# Tuning a minibinder against a MurR/RpiR family regulator

A phenylalanine at the very tip of the target chain stood out in this site, a bulky loop residue on an otherwise mostly helical surface. The target was a MurR/RpiR family transcriptional regulator from Enterococcus ureilyticus, possibly just one domain of it, and the binder was a 92-residue helical minibinder.

Target sequence: MFDLEKVQSLNELEMLVYHYVLEHMDNIPKLTIRQLSTNGHVSTSTILRFCSKIGFDGFSELKYAIKNGEEQQPFLTNFTLLRYTLILF

Starting binder: SEEEDKKYVREKLIEILGDPERAEMMVNLFTGDLEAYIEYVRQVLRDPSLSQEEKILRIEAVANYARLIKELKKQGYNTVSELFEAFLKLAQ

This is the structural model for those sequences.
């Protein structure tokens, strides 16, 4: 999970990058920044600003952190799933 | 058929939620349609009643739902009703 304090600093476009990264986390290390830009419908400069705000020096450093498992999404439990259900619905 | 399947799930969600608009949104999310996930995210981000923390929680939740739906489809759950019933068992 990414640092909440840093995630709170993201603007609207950077939040779209954040959502894409979370949804496709296992595939991120296989993408170039241009592929992420195309797939996520955001500019490469938006991606670089996202990386900087969450504490990484460029997209390559983010990919390395994800590949090493430092930014893995937590495993879903029944309690976590119930909480997400109440939030969404 | 797919339309009968959606109708079944929609009616059950209306009974559970009491809100037809939320039921329809949830049916759309169960289809796994990427455009439905993106549109939900855009609506969350534009909602002035949500704090930044609430927006973050909803963004994280929908991403996890998308991943869960993909996993359930790999396990053989393919129709909206099958995904709905599997989701209900996990939510209990």
């Amino acid at each position: 999970m990414f640092d909440l304090e840093k995630v709170q600093s993201l603007n609207e476009l950077e939040m779209l990058v954040y959502h894409y990264v979370l949804e496709h986390m296992d595939n991120i290390p296989k993408l170039t920044i241009r592929q992420l830009s195309t797939n996520g419908h955001v500019s490469t400069s938006t991606i670089l600003r996202f990386c900087s705000k969450i504490g990484f020096d460029g997209f390559s450093e983010l990919k390395y952190a994800i590949k090493n498992g430092e930014e893995q999404q937590p495993f879903l439990t029944n309690f976590t799933l119930l909480r997400y259900t109440l939030i969404l619905f | 058929s797919e339309e009968e399947d959606k109708k079944y799930v929609r009616e059950k969600l209306i009974e559970i939620l009491g809100d037809p608009e939320r039921a329809e949104m949830m049916v759309n999310l169960f289809t796994g349609d990427l455009e439905a996930y993106i549109e939900y995210v855009r609506q969350v981000l534009r909602d002035p009643s949500l704090s930044q923390e609430e927006k973050i929680l909803r963004i994280e939740a929908v991403a996890n739902y998308a991943r869960l739906i993909k996993e359930l489809k790999k396990q053989g759950y393919n129709t909206v009703s099958e995904l709905f019933e599997a989701f209900l068992k996990l939510a209990q």

Nothing was measured in the lab; all structures and outcomes were computed. Each candidate was built on the working design, meaning the best so far, and compared with it. Residues below are the binder's unless marked as the target's.

## Candidate 1: aspartate in place of Asn64, leucine in place of Phe87

Asn64 touched target Leu76 and hydrogen-bonded to target Tyr84, while Phe87 lay against target Leu81 and Thr85. The candidate ranked about the same and was not adopted. Asp64 kept the hydrogen bond, whereas Leu87 made no steady contact, suggesting that the ring at 87 was dispensable.

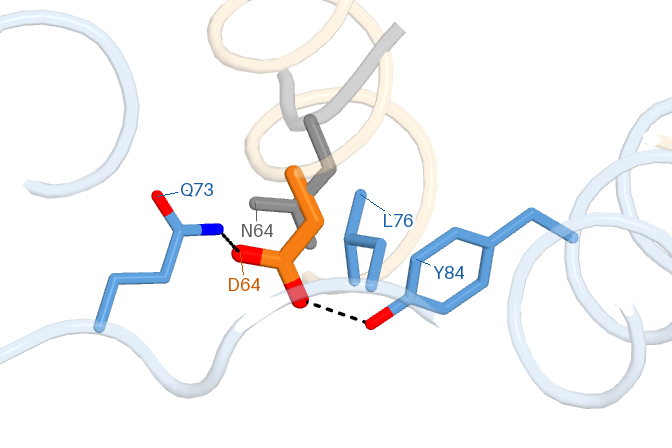
Aspartate (orange) in place of Asn64 (gray), with target Gln73, Leu76 and Tyr84 (blue). Each close-up shows one of several predicted models, with close polar atoms joined by dashes; the text counts only contacts that most of the models share.

## Candidate 2: glutamate in place of Ile56, asparagine in place of Arg58, lysine in place of Tyr65

All three changes were in helix 4. Ile56 nestled among target Leu4, Val7, Gln8 and Met15, Arg58 grazed target Ile87 and Leu88, and Tyr65 rested on that same leucine. The set was predicted to be very harmful, and no reliable pose emerged. A charge in Ile56's greasy pocket was a plausible cause.

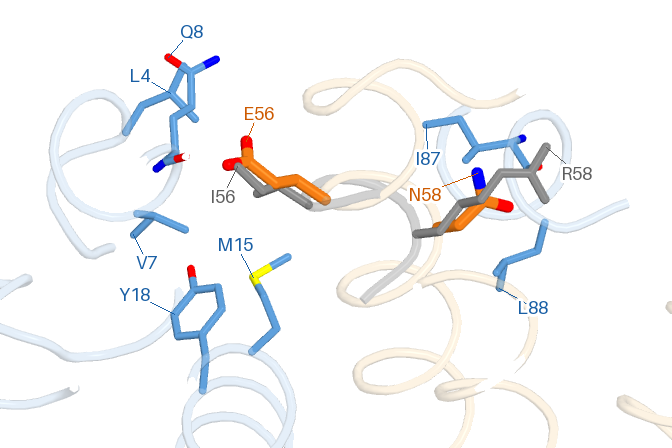
Glutamate at 56 and asparagine at 58, overlaid on the earlier pose near target Val7, Met15 and Ile87.

## Candidate 3: tyrosine in place of Leu57, arginine in place of Ala63

Leu57 touched target Ile87, and Ala63 sat against target Leu22 and Glu23. This candidate ranked far worse and could not be placed with confidence. Either larger side chain may have crowded the interface.

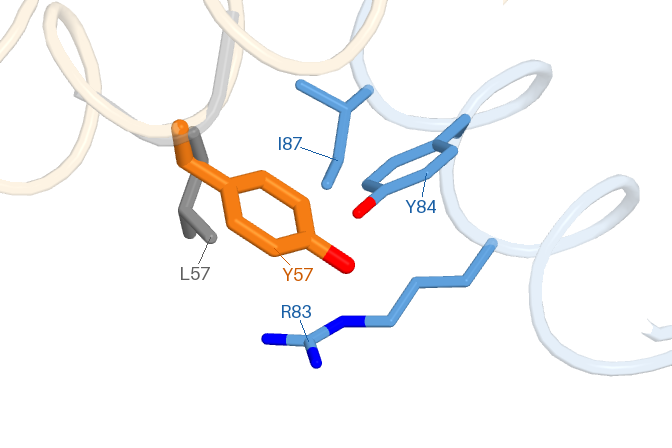
Tyrosine at 57, overlaid on the earlier pose near target Arg83, Tyr84 and Ile87.

## Candidate 4: leucine in place of Ile56, glutamate in place of Ala63

Ile56 occupied the pocket by target Met15, while Ala63 faced target Glu23. A much weaker binder was expected, with no dependable pose. Repulsion between the glutamates could have contributed, as could leucine's different branching.

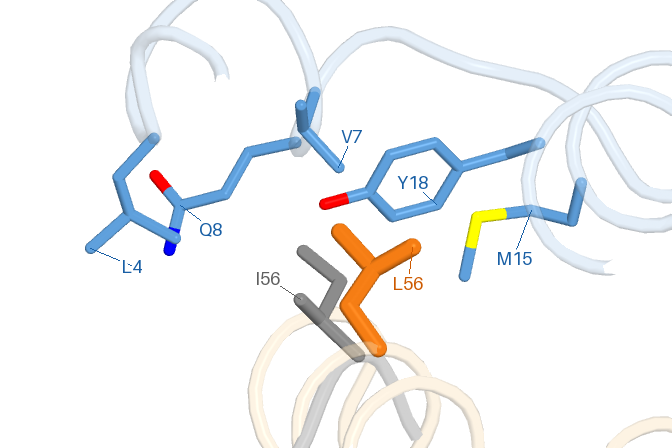
Leucine at 56, overlaid on the earlier pose near target Leu4, Val7 and Met15.

## Candidate 5: leucine in place of Ile56, aspartate in place of Ala91

The same pocket change came with one in helix 5, where Ala91 only brushed target Leu81 and Leu82. The pair was inferior by the score, and its placement was uncertain. Two losses sharing Leu56 hinted that pocket shape mattered, although neither isolated it.

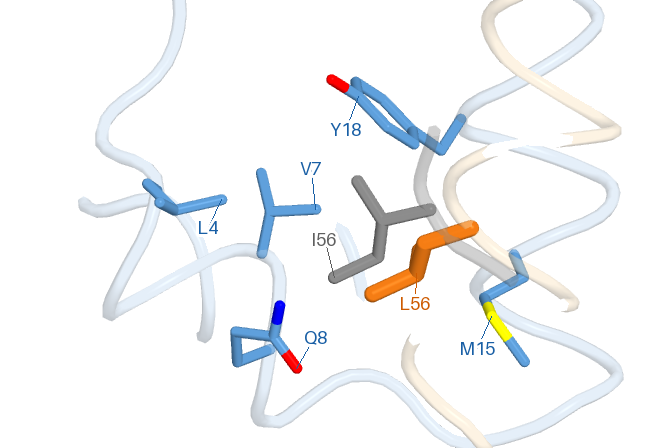
Leucine at 56, with target Leu4, Val7, Gln8 and Met15.

## Candidate 6: tryptophan in place of Tyr40, lysine in place of Ala66, glutamine in place of Lys70

Tyr40, in helix 3, touched target Leu88. Ala66 and Lys70 both met target Glu23, the lysine through a salt bridge. Together the changes were predicted to impair binding. Losing that bridge or adding bulk may have hurt, but there was no trustworthy pose to check.

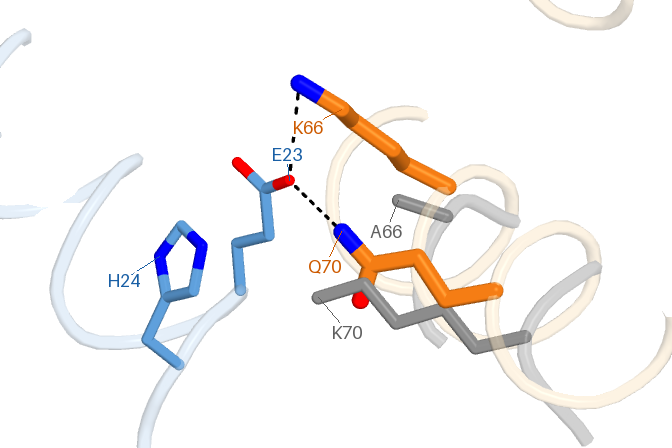
Lysine at 66 and glutamine at 70, with target Glu23 and His24.

## Candidate 7: threonine in place of Ile59, tyrosine in place of Glu60

Ile59 leaned on target His19, and Glu60 hydrogen-bonded to target Tyr18 while touching target Leu22. The result was far inferior by the score, with the pose unresolved. Threonine offered less nonpolar surface, and tyrosine probably could not reproduce the carboxylate's bonding geometry.

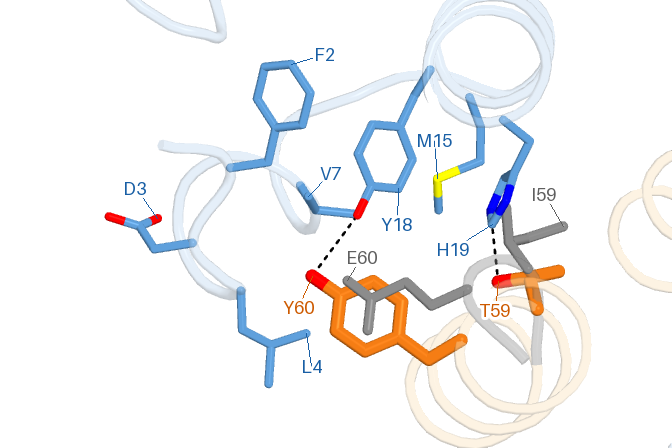
Threonine at 59 and tyrosine at 60, with target Met15, Tyr18 and His19.

## Candidate 8: glutamate in place of Leu45, valine in place of Glu60

Leu45, in helix 3, covered target Glu12, Met15 and Leu16, while Glu60 held target Tyr18. Binding was predicted to be severely impaired, and no convincing pose appeared. Valine's side chain could not hydrogen-bond, and Glu45 presumably brought charge to a greasy patch already bordered by an acid.

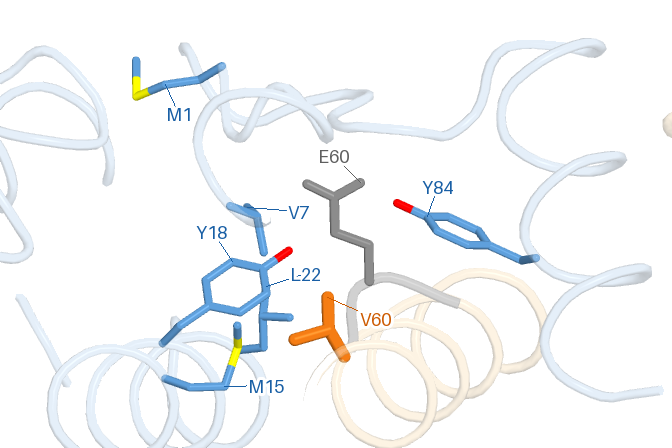
Valine at 60, with target Tyr18, Leu22 and Tyr84.

## Candidate 9: arginine in place of Ile56, proline in place of Asn64

Ile56 filled the pocket by target Val7, and Asn64 bonded to target Tyr84. This pair ranked far worse, without a settled pose. Arginine likely suited the pocket poorly, and proline may have distorted helix 4.

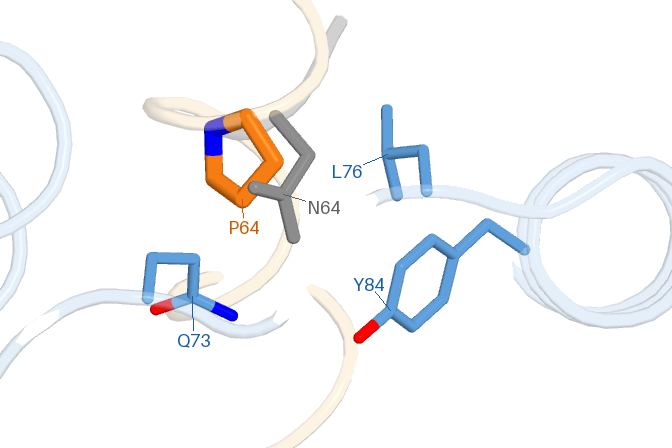
Proline at 64, overlaid on the earlier pose near target Leu76 and Tyr84.

## Candidate 10: phenylalanine in place of Asn64, lysine in place of Tyr65, methionine in place of Phe87

Asn64 contacted target Leu76 and Tyr84, Tyr65 met target Leu88, and Phe87 touched target Leu81 and Thr85. This candidate was expected to be a much stronger binder and became the working design.

Phe64 settled among target Phe75, Leu81 and Tyr84. Lys65 lay along target Leu88 and hydrogen-bonded to its backbone, while Met87 and Leu13 reached the target's terminal Phe89. An aromatic ring plausibly suited the nonpolar cluster better than asparagine or aspartate had, but the credit belonged to the three changes jointly.

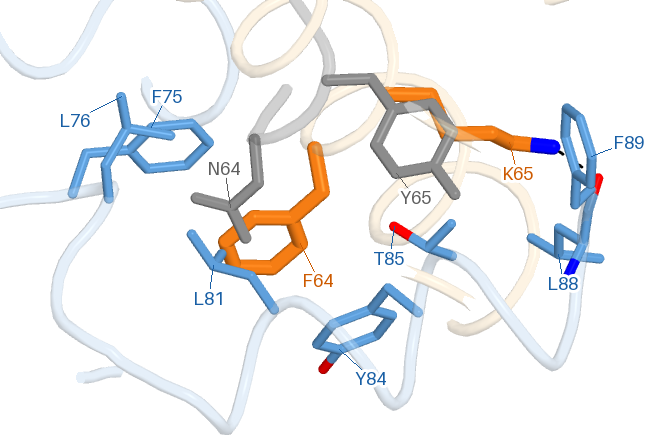
Phenylalanine at 64 and lysine at 65, with target Phe75, Leu81, Tyr84 and Leu88.

## Candidate 11: isoleucine in place of Val41, phenylalanine in place of Glu60, glycine in place of Ala63

Val41 touched target His19, Glu60 now hydrogen-bonded to target Tyr18 and Tyr84, and Ala63 adjoined target Leu22 and Glu23. The combination was predicted to be very harmful, leaving the pose in doubt. As with tyrosine and valine at 60, the missing carboxylate was a suspect, though glycine may also have loosened the helix.

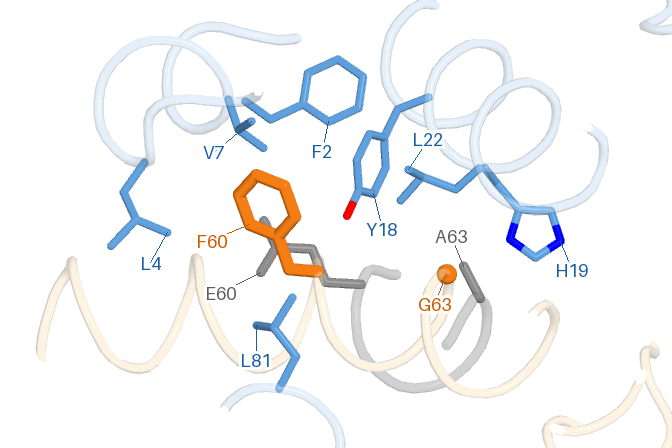
Phenylalanine at 60 and glycine at 63, with target Tyr18, His19 and Leu22.

## Candidate 12: glutamate in place of Leu34, glycine in place of Tyr37

In helix 3, Leu34 had no lasting target contact, whereas Tyr37 hydrogen-bonded to target His19 and Glu23. The candidate was superior by the score, and both changes were carried forward.

Glu34 hydrogen-bonded to target His24 but sat near the like charge of target Glu23, and Gly37 made no steady contact. Leu29 and Tyr40 picked up target Phe89, while some other contacts disappeared. This mixed exchange did not clearly explain the gain.

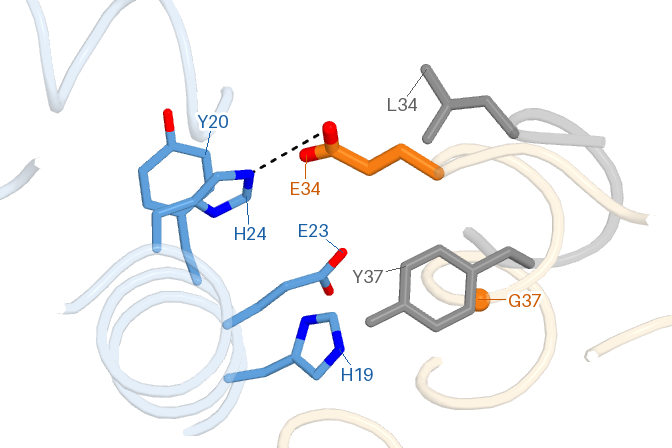
Glutamate at 34 and glycine at 37, with target His19, Glu23 and His24.

## Candidate 13: leucine in place of Gln52, isoleucine in place of Lys65

Gln52 hydrogen-bonded to the backbone of target Gln8 and Leu10, and Lys65 by now rested on target Thr85 and Phe89. These helix 4 changes were predicted to improve binding and entered the working design.

Leu52 lay against target Gln8 and Ile65 against target Leu88, whose backbone gained a hydrogen bond from Arg22. Nonpolar contact may have outweighed glutamine's hydrogen bonds, for which water competes.

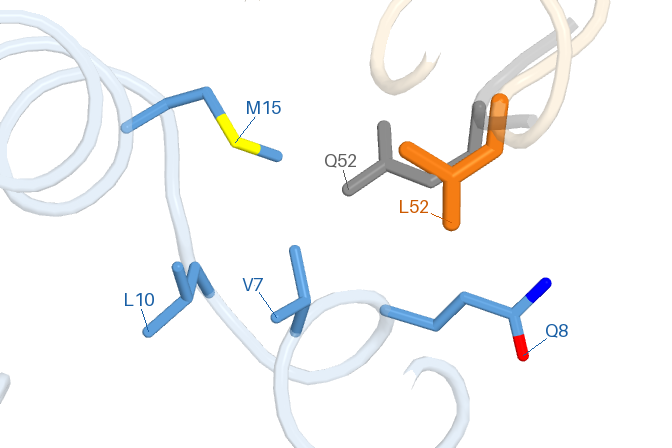
Leucine at 52, with target Val7, Gln8 and Leu10.

## Candidate 14: glutamate in place of Ile14, isoleucine in place of Leu68

Ile14, in helix 1, had no regular partner on the target, and Leu68 touched target Phe75. The changes were predicted to be harmless but no help, and were dropped. Glu14 stayed out of contact, while Ile68 kept target Phe75 and added target Leu82, apparently an even trade.

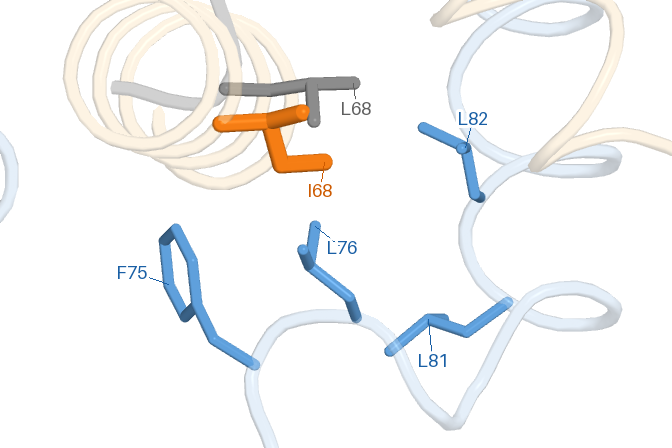
Isoleucine at 68, with target Phe75 and Leu82.

## Candidate 15: lysine in place of Ile65, isoleucine in place of Leu68

Ile65 met target Leu88, and Leu68 met target Phe75. The candidate ranked about level, so the working design stood. Lys65 touched target Leu86 and Phe89, and Ile68 touched target Phe79 and Leu82. That lysine could return without evident cost suggested that Leu52 had mattered more in candidate 13.

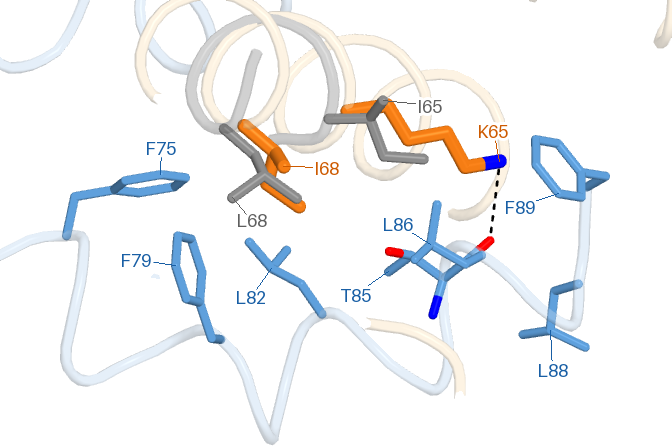
Lysine at 65 and isoleucine at 68, with target Phe79, Leu82, Leu86 and Phe89.

## Candidate 16: lysine in place of Ile65, isoleucine in place of Leu68, arginine in place of Lys73

Ile65 and Leu68 again started on target Leu88 and Phe75, while Lys73 had no consistent contact. Predicted binding was essentially unchanged, and nothing was adopted. The pose shifted, with Lys65 bonding to the backbone of target Leu86 and Phe89, Ile68 touching target Leu86, and Arg73 remaining unengaged. The target's tail seemed to accept several comparable arrangements.

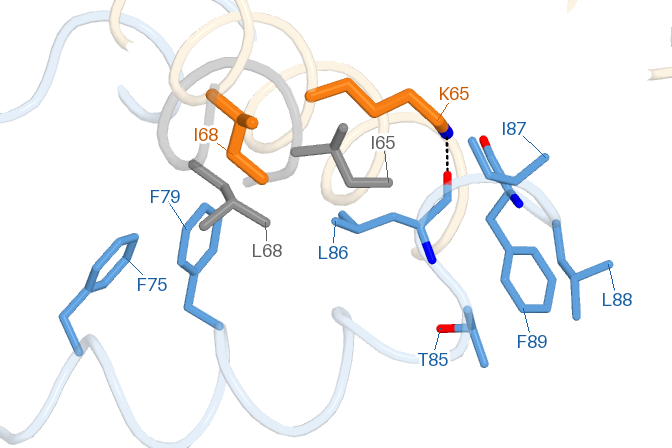
Lysine at 65 and isoleucine at 68, with target Phe75, Leu86 and Phe89.

## The final design and what the predictions favored

Candidate 13 was the best overall, ranking far better than the start with a confidently predicted interface. It differed from the start by Glu34, Gly37, Leu52, Phe64, Ile65 and Met87.

Final binder: SEEEDKKYVREKLIEILGDPERAEMMVNLFTGDEEAGIEYVRQVLRDPSLSLEEKILRIEAVAFIARLIKELKKQGYNTVSELFEAMLKLAQ

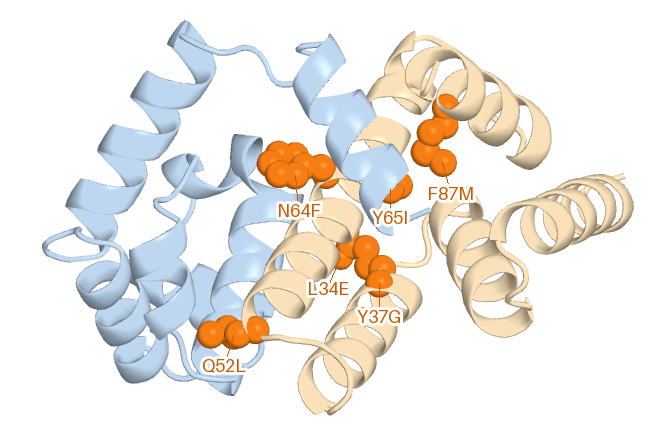
The whole final complex, with the target pale blue, the binder pale orange and side chains that differ from the start as orange spheres.

The predictions favored an interface carried by helix 4, with isoleucine at 56 in the pocket of target Leu4, Val7 and Met15, glutamate at 60 bonding to target Tyr18 and Tyr84, and alanine at 63 against target Leu22 and Glu23. They also favored leucine at 52 and an aromatic ring at 64 beside target Phe75 and Tyr84. Around this core, nonpolar side chains covered nonpolar patches, with Leu45 on target Met15 and Leu16, and Leu13, Leu17, Met26 and Met87 around target Phe89. Position 65 accepted lysine or isoleucine, and 68 accepted leucine or isoleucine.

Because changes always came in groups, these preferences were inferences. The predictions argued most consistently against replacing Ile56, even with leucine, removing the carboxylate at 60, or departing from alanine at 63. With less evidence, they also disfavored an acid at 45 and proline within helix 4.